Side-chain choices in a minibinder for a RelE/StbE toxin

The target is a bacterial RelE/StbE family addiction module toxin.

Target sequence: MWEIVYHPEAKQELKALDGAQQKIVLKAITKVAQNPESNVKGGYGKPLGNKGGNNLTGLFKIKLKGSGLRIVYKLEQTDLDNIMKIIVISVRQDNEVYEIAAKRESR

Starting binder sequence: DEEKKEPSEEEMKRVIEYYKKLVELMEQKDEKKAKKLMRQLSIRELYAVYRLAYPMAPENDAASYLLVPLSEVIREAREEKRKRLAAAQQ

Folding the sequences together gives this model.
């Protein structure tokens, strides 16, 4: 089981969406949360790796084709917690989303 | 991770009762009242409610709407507990 936590700016991005988009995003996040690890390991997670000079290792992407929304998340795992942390929720193109994610993670 | 252990039979009865009320409140989109109700639960009971909502959320709008408010209240409760324990050690 994964506890879903938002980066503060990702929470604001969610709140800025209309109700139909919010529902689509929440359903996608909760579906992926059922098995959020890398698809290389049989999970739903699509790993990012290095993209255009950004090191996005440890980050994953969800692309919602019907809405044009992209979600970036990471997994934080300790002895006590399994956390699926949502980093970005955006309608921007992939390269812009990757730059935003890298900035939020470098801080 | 005592707080994430399975609840007792009595705790589980309370958890189910609260889950039903929380689902009704989130169907009405009353997050403020839902969070007020969540804060009556222990951290163990909150995690138990989360476990009930979690597998239902992909198929159920109200359960989907519960997960983030539940996580927020859990994080608040754990931070409050951490502060209380830190103060007791001074």
């Amino acid at each position: 089981m994964w506890e879903i936590v938002y980066h503060p700016e990702a929470k604001q991005e969610l709140k800025a969406l209309d109700g139909a988009q919010q529902k689509i995003v929440l359903k996608a996040i909760t579906k992926v949360a059922q098995n959020p690890e890398s698809n290389v390991k049989g999970g739903y997670g699509k790993p990012l790796g290095n993209k255009g000079g950004n090191n996005l290792t440890g980050l994953f992407k969800i692309k919602l084709k019907g809405s044009g929304l992209r979600i970036v998340y990471k997994l934080e795992q300790t002895d006590l917690d399994n956390i699926m942390k949502i980093i970005v929720i955006s309608v921007r193109q992939d390269n812009e989303v990757y730059e935003i994610a890298a900035k939020r993670e470098s801080r | 991770d005592e707080e994430k252990k399975e609840p007792s039979e009595e705790e589980m009865k309370r958890v189910i009762e609260y889950y039903k009320k929380l689902v009704e409140l989130m169907e009405q989109k009353d997050e403020k009242k839902a969070k007020k109700l969540m804060r009556q639960l222990s951290i163990r009971e909150l995690y138990a409610v989360y476990r009930l909502a979690y597998p239902m959320a992909p198929e159920n709008d109200a359960a989907s709407y519960l997960l983030v408010p539940l996580s927020e209240v859990i994080r608040e409760a754990r931070e409050e507990k951490r502060k209380r324990l830190a103060a007791a050690q001074q």

Every structure and every effect on binding described here is computed, not measured.

What happens with isoleucine in place of the binder's Arg51 and tyrosine in place of Pro55? In helix 3, Arg51 rests against target Met1, and Pro55 grazes target Gln34.

Prediction: A large loss against the starting design. The binder cannot be placed reliably, so no contacts explain the result.

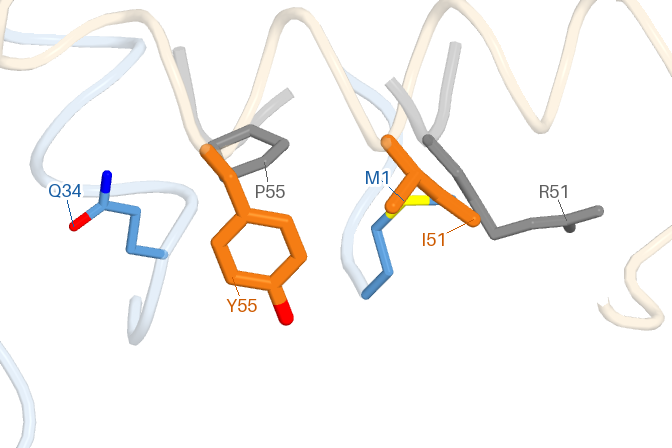
Isoleucine for Arg51 and tyrosine for Pro55 (old side chains gray, new orange), with target Met1 and Gln34 in blue. Only one of the repeated predictions is pictured each time, with dashes for its possible hydrogen bonds; the text follows the consensus of the predictions, so the two can differ.

What about isoleucine in place of Tyr50 and valine in place of Arg51? Both original residues contact target Met1. Tyr50 also lies against target Glu3 and hydrogen bonds to the backbone of Trp2 and Ile4.

Prediction: This design comes out far behind, with no dependable bound arrangement. Short, branched side chains may cover the target's N-terminal stretch poorly.

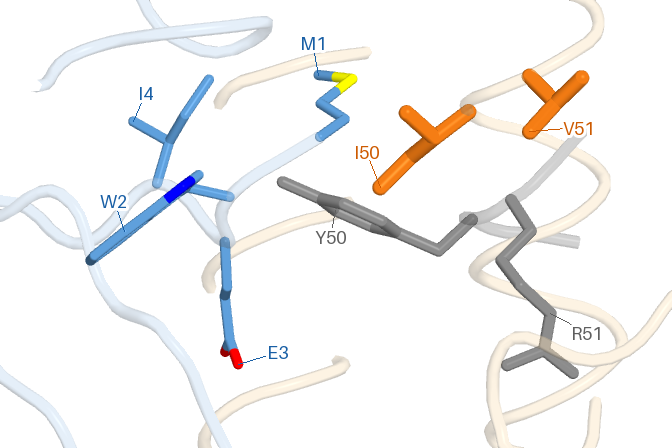
Isoleucine for Tyr50 and valine for Arg51, with target Met1 through Ile4.

How does the binder fare with phenylalanine in place of Arg51 and threonine in place of Ile74? Arg51 covers target Met1, while Ile74 in helix 4 brushes target Glu3.

Prediction: The pair is expected to weaken binding. Phe51 hardly reaches Met1, and Thr74 makes no lasting contact. Arginine's long, flexible chain may fit the methionine better.

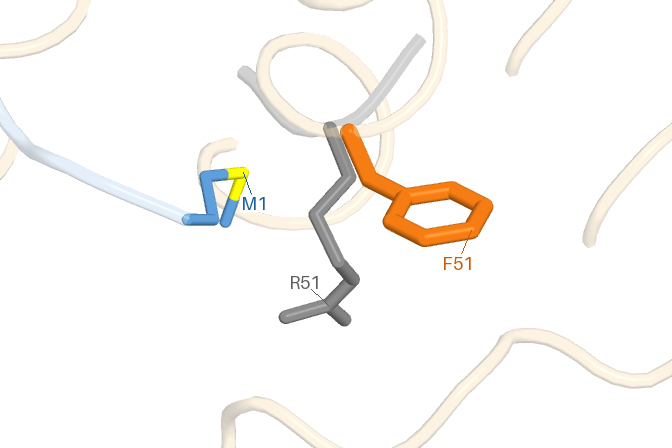
Phenylalanine for Arg51, with target Met1.

What follows from leucine in place of Met38 and methionine in place of Tyr54? Met38 in helix 2 lies outside the interface. Tyr54 in helix 3 touches target Met1, Trp2, Ala33 and Gln34, hydrogen bonding to the backbone of Trp2 and Ala33.

Prediction: A large gain makes this the current lead. Met54 gives up those side-chain bonds and settles against target Met1, Ile4 and Ala33. A pliable nonpolar chain may suit this hydrophobic patch, though Leu38 could also contribute.

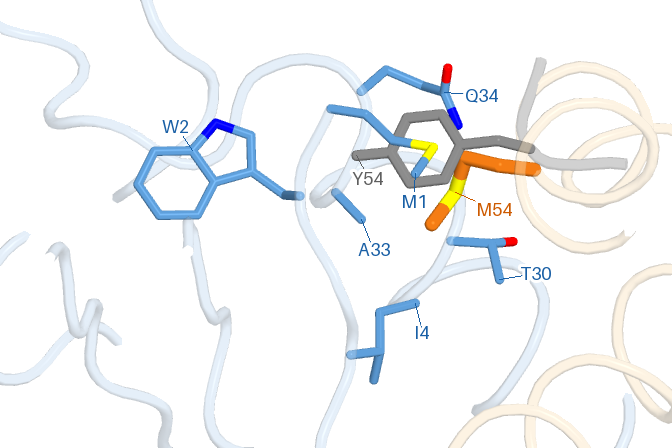
Methionine for Tyr54, with target Met1, Trp2, Ile4, Ala33 and Gln34.

What does the current lead do with glutamate in place of Lys32 and lysine in place of Arg78? Lys32 in helix 2 has no steady partner, while Arg78 in helix 4 pairs with target Asp81.

Prediction: The change is neutral and is not kept. Lys78 preserves the salt bridge, so either positive side chain seems to serve.

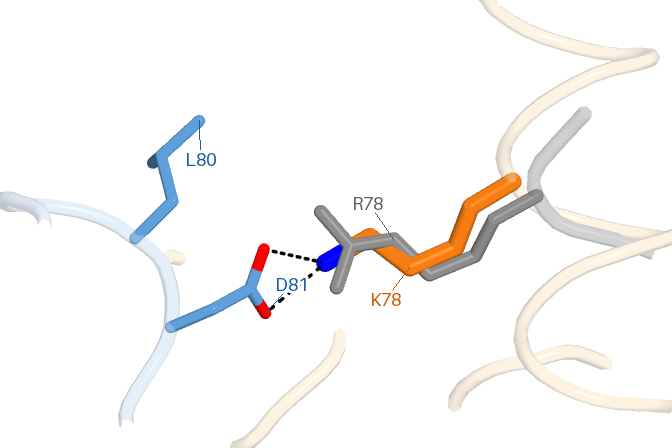
Lysine for Arg78, with target Leu80 and Asp81.

What comes of serine in place of Pro58 and tyrosine in place of Arg75? The loop proline sits against target Thr30, Lys31 and Gln34. Arg75 in helix 4 bridges target Glu3 and Asp81 and touches Val5.

Prediction: The pair is strongly deleterious. Ser58 only skims target Lys27, and Tyr75 disengages. Lost loop packing and lost charge pairing could both matter.

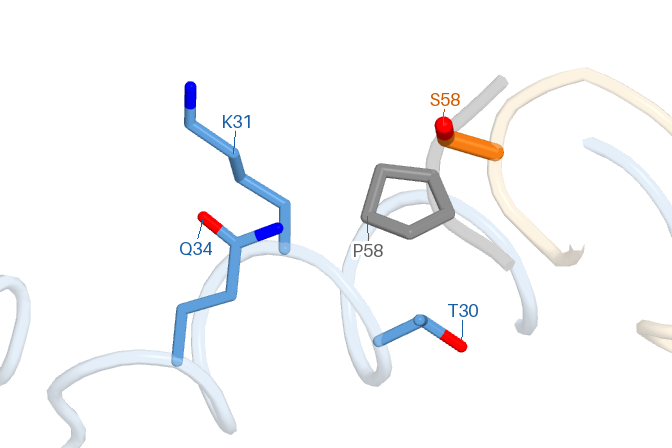
Serine for Pro58, with target Thr30, Lys31 and Gln34.

And isoleucine in place of Glu31, with glycine in place of Asp61? Glu31 in helix 2 lightly touches target Lys11 and Lys15. Asp61 in helix 4 forms a salt bridge with target Lys23.

Prediction: The design comes out behind. Neither replacement holds a target contact, suggesting that these lysines favor acidic partners. Glycine may also loosen the helix.

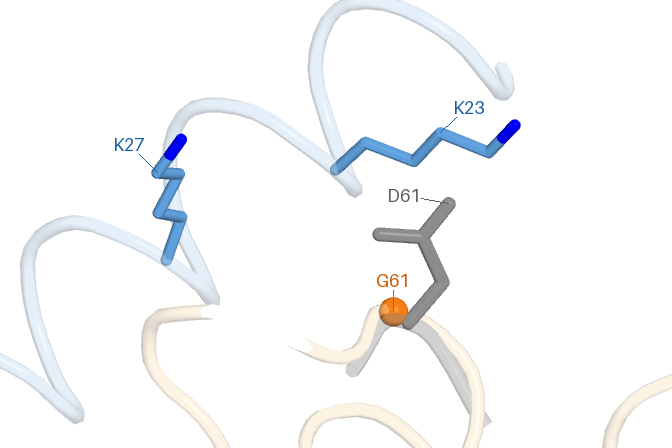
Glycine for Asp61, with target Lys23 and Lys27.

What is the effect of leucine in place of Asp1 and phenylalanine in place of Tyr50? The terminal aspartate grazes target Leu80, and the tyrosine hydroxyl bonds to the target backbone at Trp2 and Ile4.

Prediction: Modelled binding is about the same, and the current lead stays. Leu1 remains peripheral. Phe50 loses the hydrogen bonds but still covers target Met1 and Glu3, so the ring probably matters more than the hydroxyl.

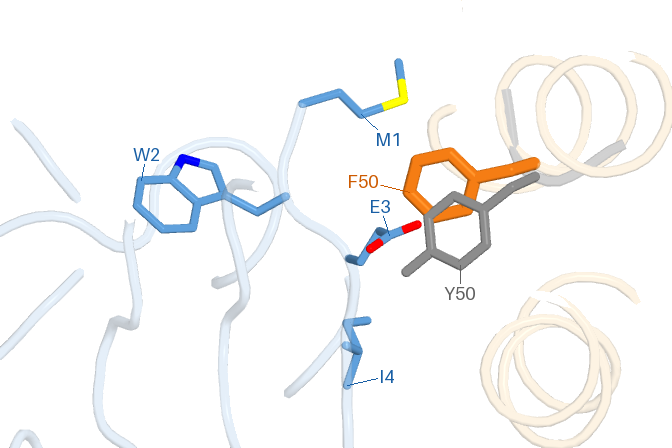
Phenylalanine for Tyr50, with target Met1 through Ile4.

How does helix 4 respond to leucine in place of Ser64 and glycine in place of Ser71? Ser64 just reaches target Leu26 and Thr30, and Ser71 hydrogen bonds to the backbone of target Ile4.

Prediction: This design comes out ahead and becomes the current lead. Leu64 nestles against target Leu26 and Lys27, and Arg75 gains target Ile83, while Gly71 loses the bond and Met54's contacts loosen. Added nonpolar burial is a plausible reason, but neither substitution is tested alone.

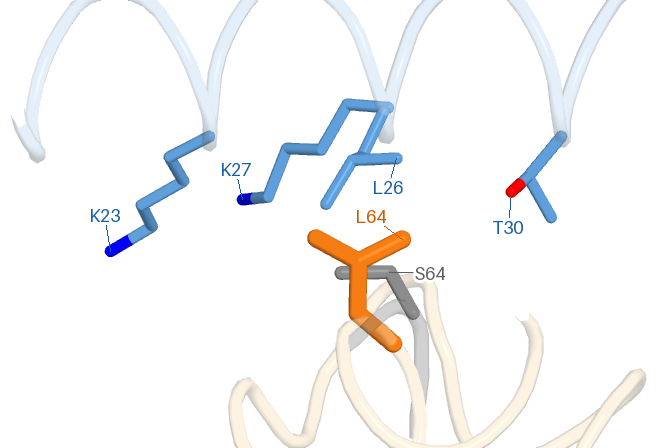
Leucine for Ser64, with target Lys23, Leu26, Lys27 and Thr30.

What about alanine in place of Leu25 and lysine in place of Arg78? Leu25 in helix 1 is off the interface, and Arg78 now only skirts target Leu80 and Asp81.

Prediction: The design finishes level, leaving the current lead unchanged. Lys78 forms a salt bridge with Asp81, which apparently adds little.

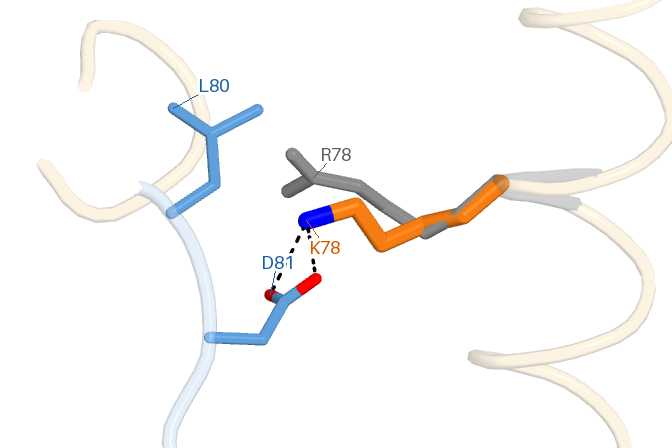
Lysine for Arg78, with target Leu80 and Asp81.

What happens with leucine in place of both Glu31 and Ala57? Glu31 now pairs with target Lys11, while Ala57 in helix 3 brushes target Thr30.

Prediction: Binding is expected to weaken greatly. Leu57 presses against Thr30, but the salt bridge disappears and binder Lys35 sits near target Lys11. Charge repulsion, or crowding at position 57, may be responsible.

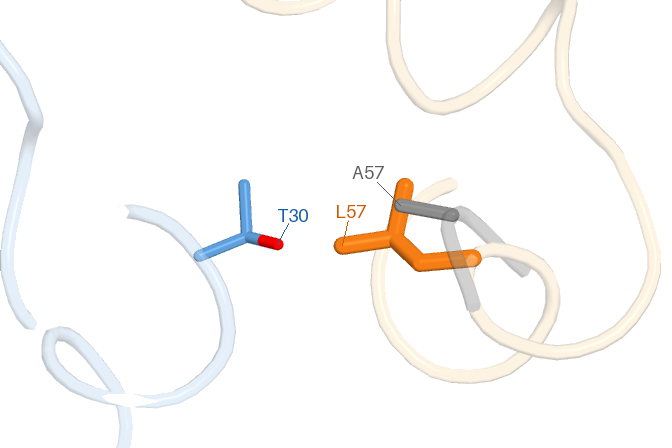
Leucine for Ala57, with target Thr30.

Where do lysine in place of Gln28 and histidine in place of Tyr65 leave the binder? Gln28 in helix 1 has no stable target contact, and Tyr65 in helix 4 leans on target Leu26.

Prediction: The pair is neutral and is set aside. His65 still meets Leu26, so a smaller ring appears sufficient.

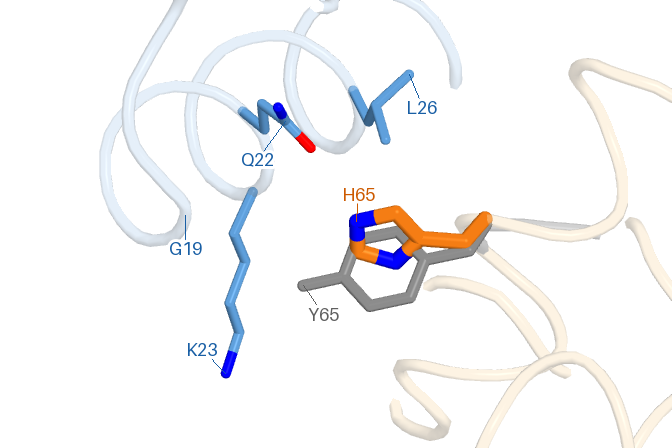
Histidine for Tyr65, with target Gly19, Gln22, Lys23 and Leu26.

What follows from arginine in place of Glu31 and serine in place of Asp61? These acids pair with target Lys11 and Lys23, respectively.

Prediction: The result is a loss. Arg31 brings positive charge beside Lys11, and Ser61 offers Lys23 only a hydrogen bond, again suggesting a preference for acids.

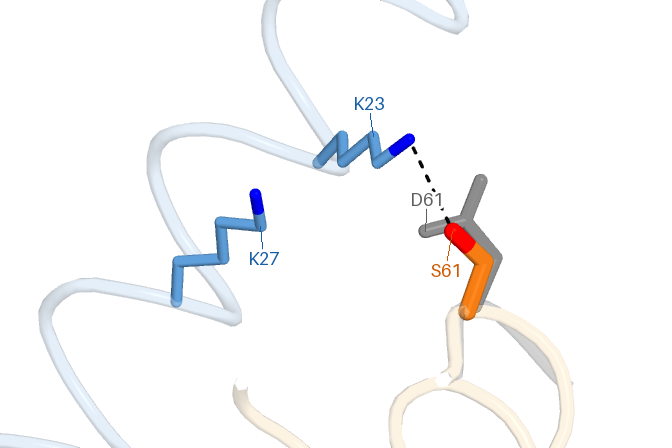
Serine for Asp61, with target Lys23 and Lys27.

How about tyrosine in place of Met54 and isoleucine in place of Leu64? Met54 now sits loosely by target Trp2, Ile4, Thr30 and Ala33, while Leu64 contacts target Leu26 and Lys27.

Prediction: This design falls behind, although Tyr54 bonds to the backbone of target Thr30 and Gln34 and Ile64 keeps leucine's partners. The contacts give no clear explanation, but the result fits a preference for methionine at 54.

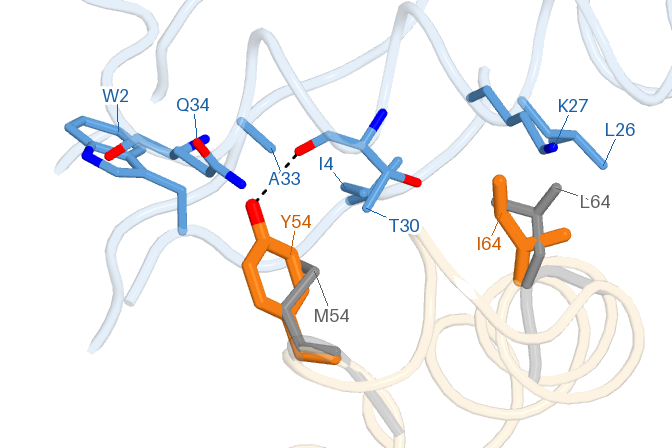
Tyrosine for Met54 and isoleucine for Leu64, with target Leu26, Lys27, Thr30, Ala33 and Gln34.

What comes of methionine in place of Gly71 and histidine in place of Arg78? Gly71 has faint contact with target Glu3 and Ile4, as Arg78 does with target Leu80 and Asp81.

Prediction: The loss is large. Met71 lies against Glu3 and Ile4, His78 finds no partner, and binder Tyr50 and Glu31 shed contacts. Bulk at 71 may push the surfaces apart.

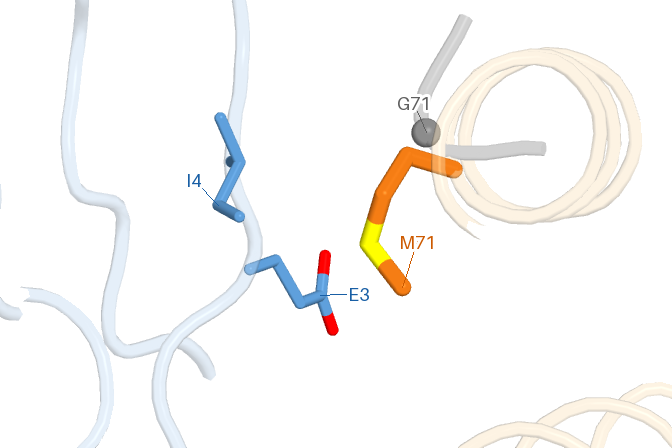
Methionine for Gly71, with target Glu3 and Ile4.

And histidine in place of Glu31, with lysine in place of Arg75? Glu31 pairs with target Lys11. Arg75 bridges target Glu3 and Asp81 while resting on Val5 and Ile83.

Prediction: The design comes out far behind. His31 loses contact, and Lys75 scarcely reaches Glu3, which pairs with binder Arg78 instead. Arginine's broad charged group may span both acids as lysine cannot, though the change at 31 may share the blame.

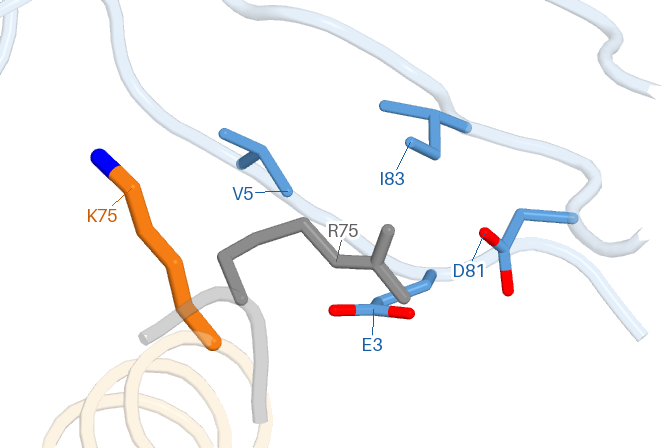
Lysine for Arg75, with target Glu3, Val5, Asp81 and Ile83.

What is the effect of arginine in place of Tyr47 and glutamine in place of Met54? In helix 3, Tyr47 touches target Met1, and Met54 lightly meets the patch around target Ile4 and Ala33.

Prediction: The pair is deleterious. Gln54 bonds to the backbone of target Trp2, and Arg47 pairs with target Glu3 as binder Arg75 loses that bridge. The new pairing may simply displace a better one, and glutamine may be too polar for its patch.

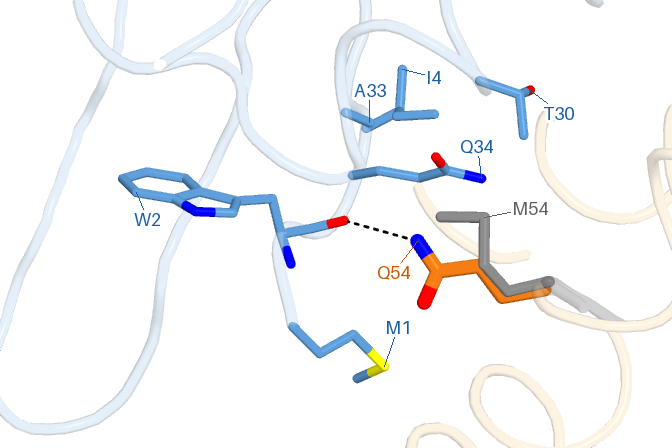
Glutamine for Met54, with target Trp2, Ile4, Thr30 and Ala33.

How does helix 4 fare with serine in place of Leu67 and histidine in place of Ile74? Leu67 grazes target Thr30, and Ile74 sits against target Glu3.

Prediction: Modelled binding weakens sharply. Ser67 makes only glancing contacts. His74 hydrogen bonds to Glu3, but binder Arg75 and Lys4 lose their salt bridges, which probably outweighs the new bond.

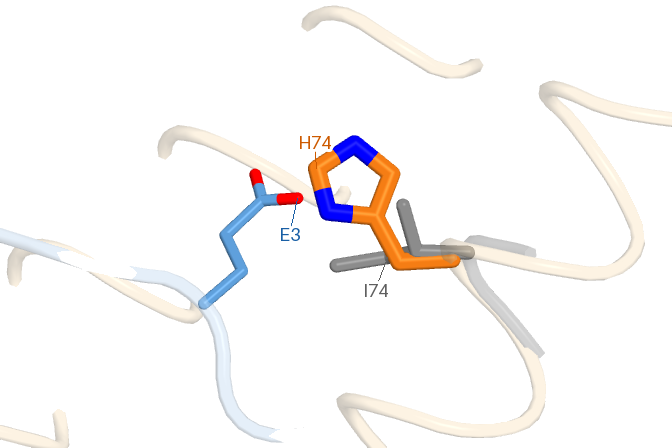
Histidine for Ile74, with target Glu3.

The best design overall carries Leu38, Met54, Leu64 and Gly71. It comes out far ahead of the start in the prediction, with a confidently modelled interface.

Final binder sequence: DEEKKEPSEEEMKRVIEYYKKLVELMEQKDEKKAKKLLRQLSIRELYAVYRLAMPMAPENDAALYLLVPLGEVIREAREEKRKRLAAAQQ

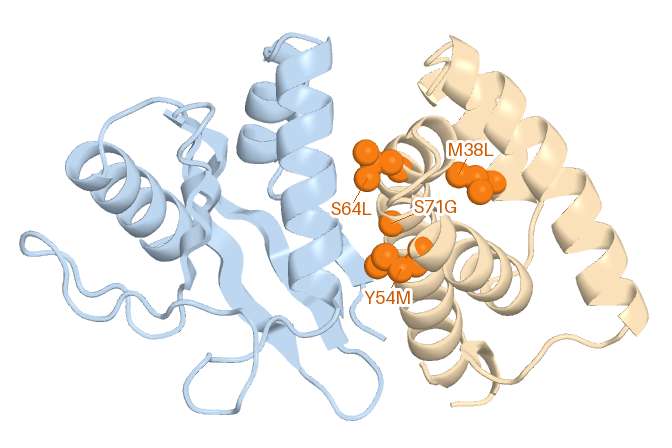
The final complex, with the target pale blue, the binder pale orange and the substituted side chains as orange spheres.

What does this target want from a binder? Judging from paired substitutions, the predictions favor an aromatic ring at 50 and arginine at 51 over target Met1, methionine at 54, and leucine at 64 with a ring at 65 against target Leu26. They also favor acids at 31 and 61, facing target Lys11 and Lys23, and arginine at 75 between target Glu3 and Asp81. Binder Lys4, Val68 and Glu72 add contacts but are untested.

The predictions argue against bulk at 71, short branched side chains at 50 and 51, removing the acids opposite the target's lysines, and new partners for target Glu3 that come at the expense of binder Arg75.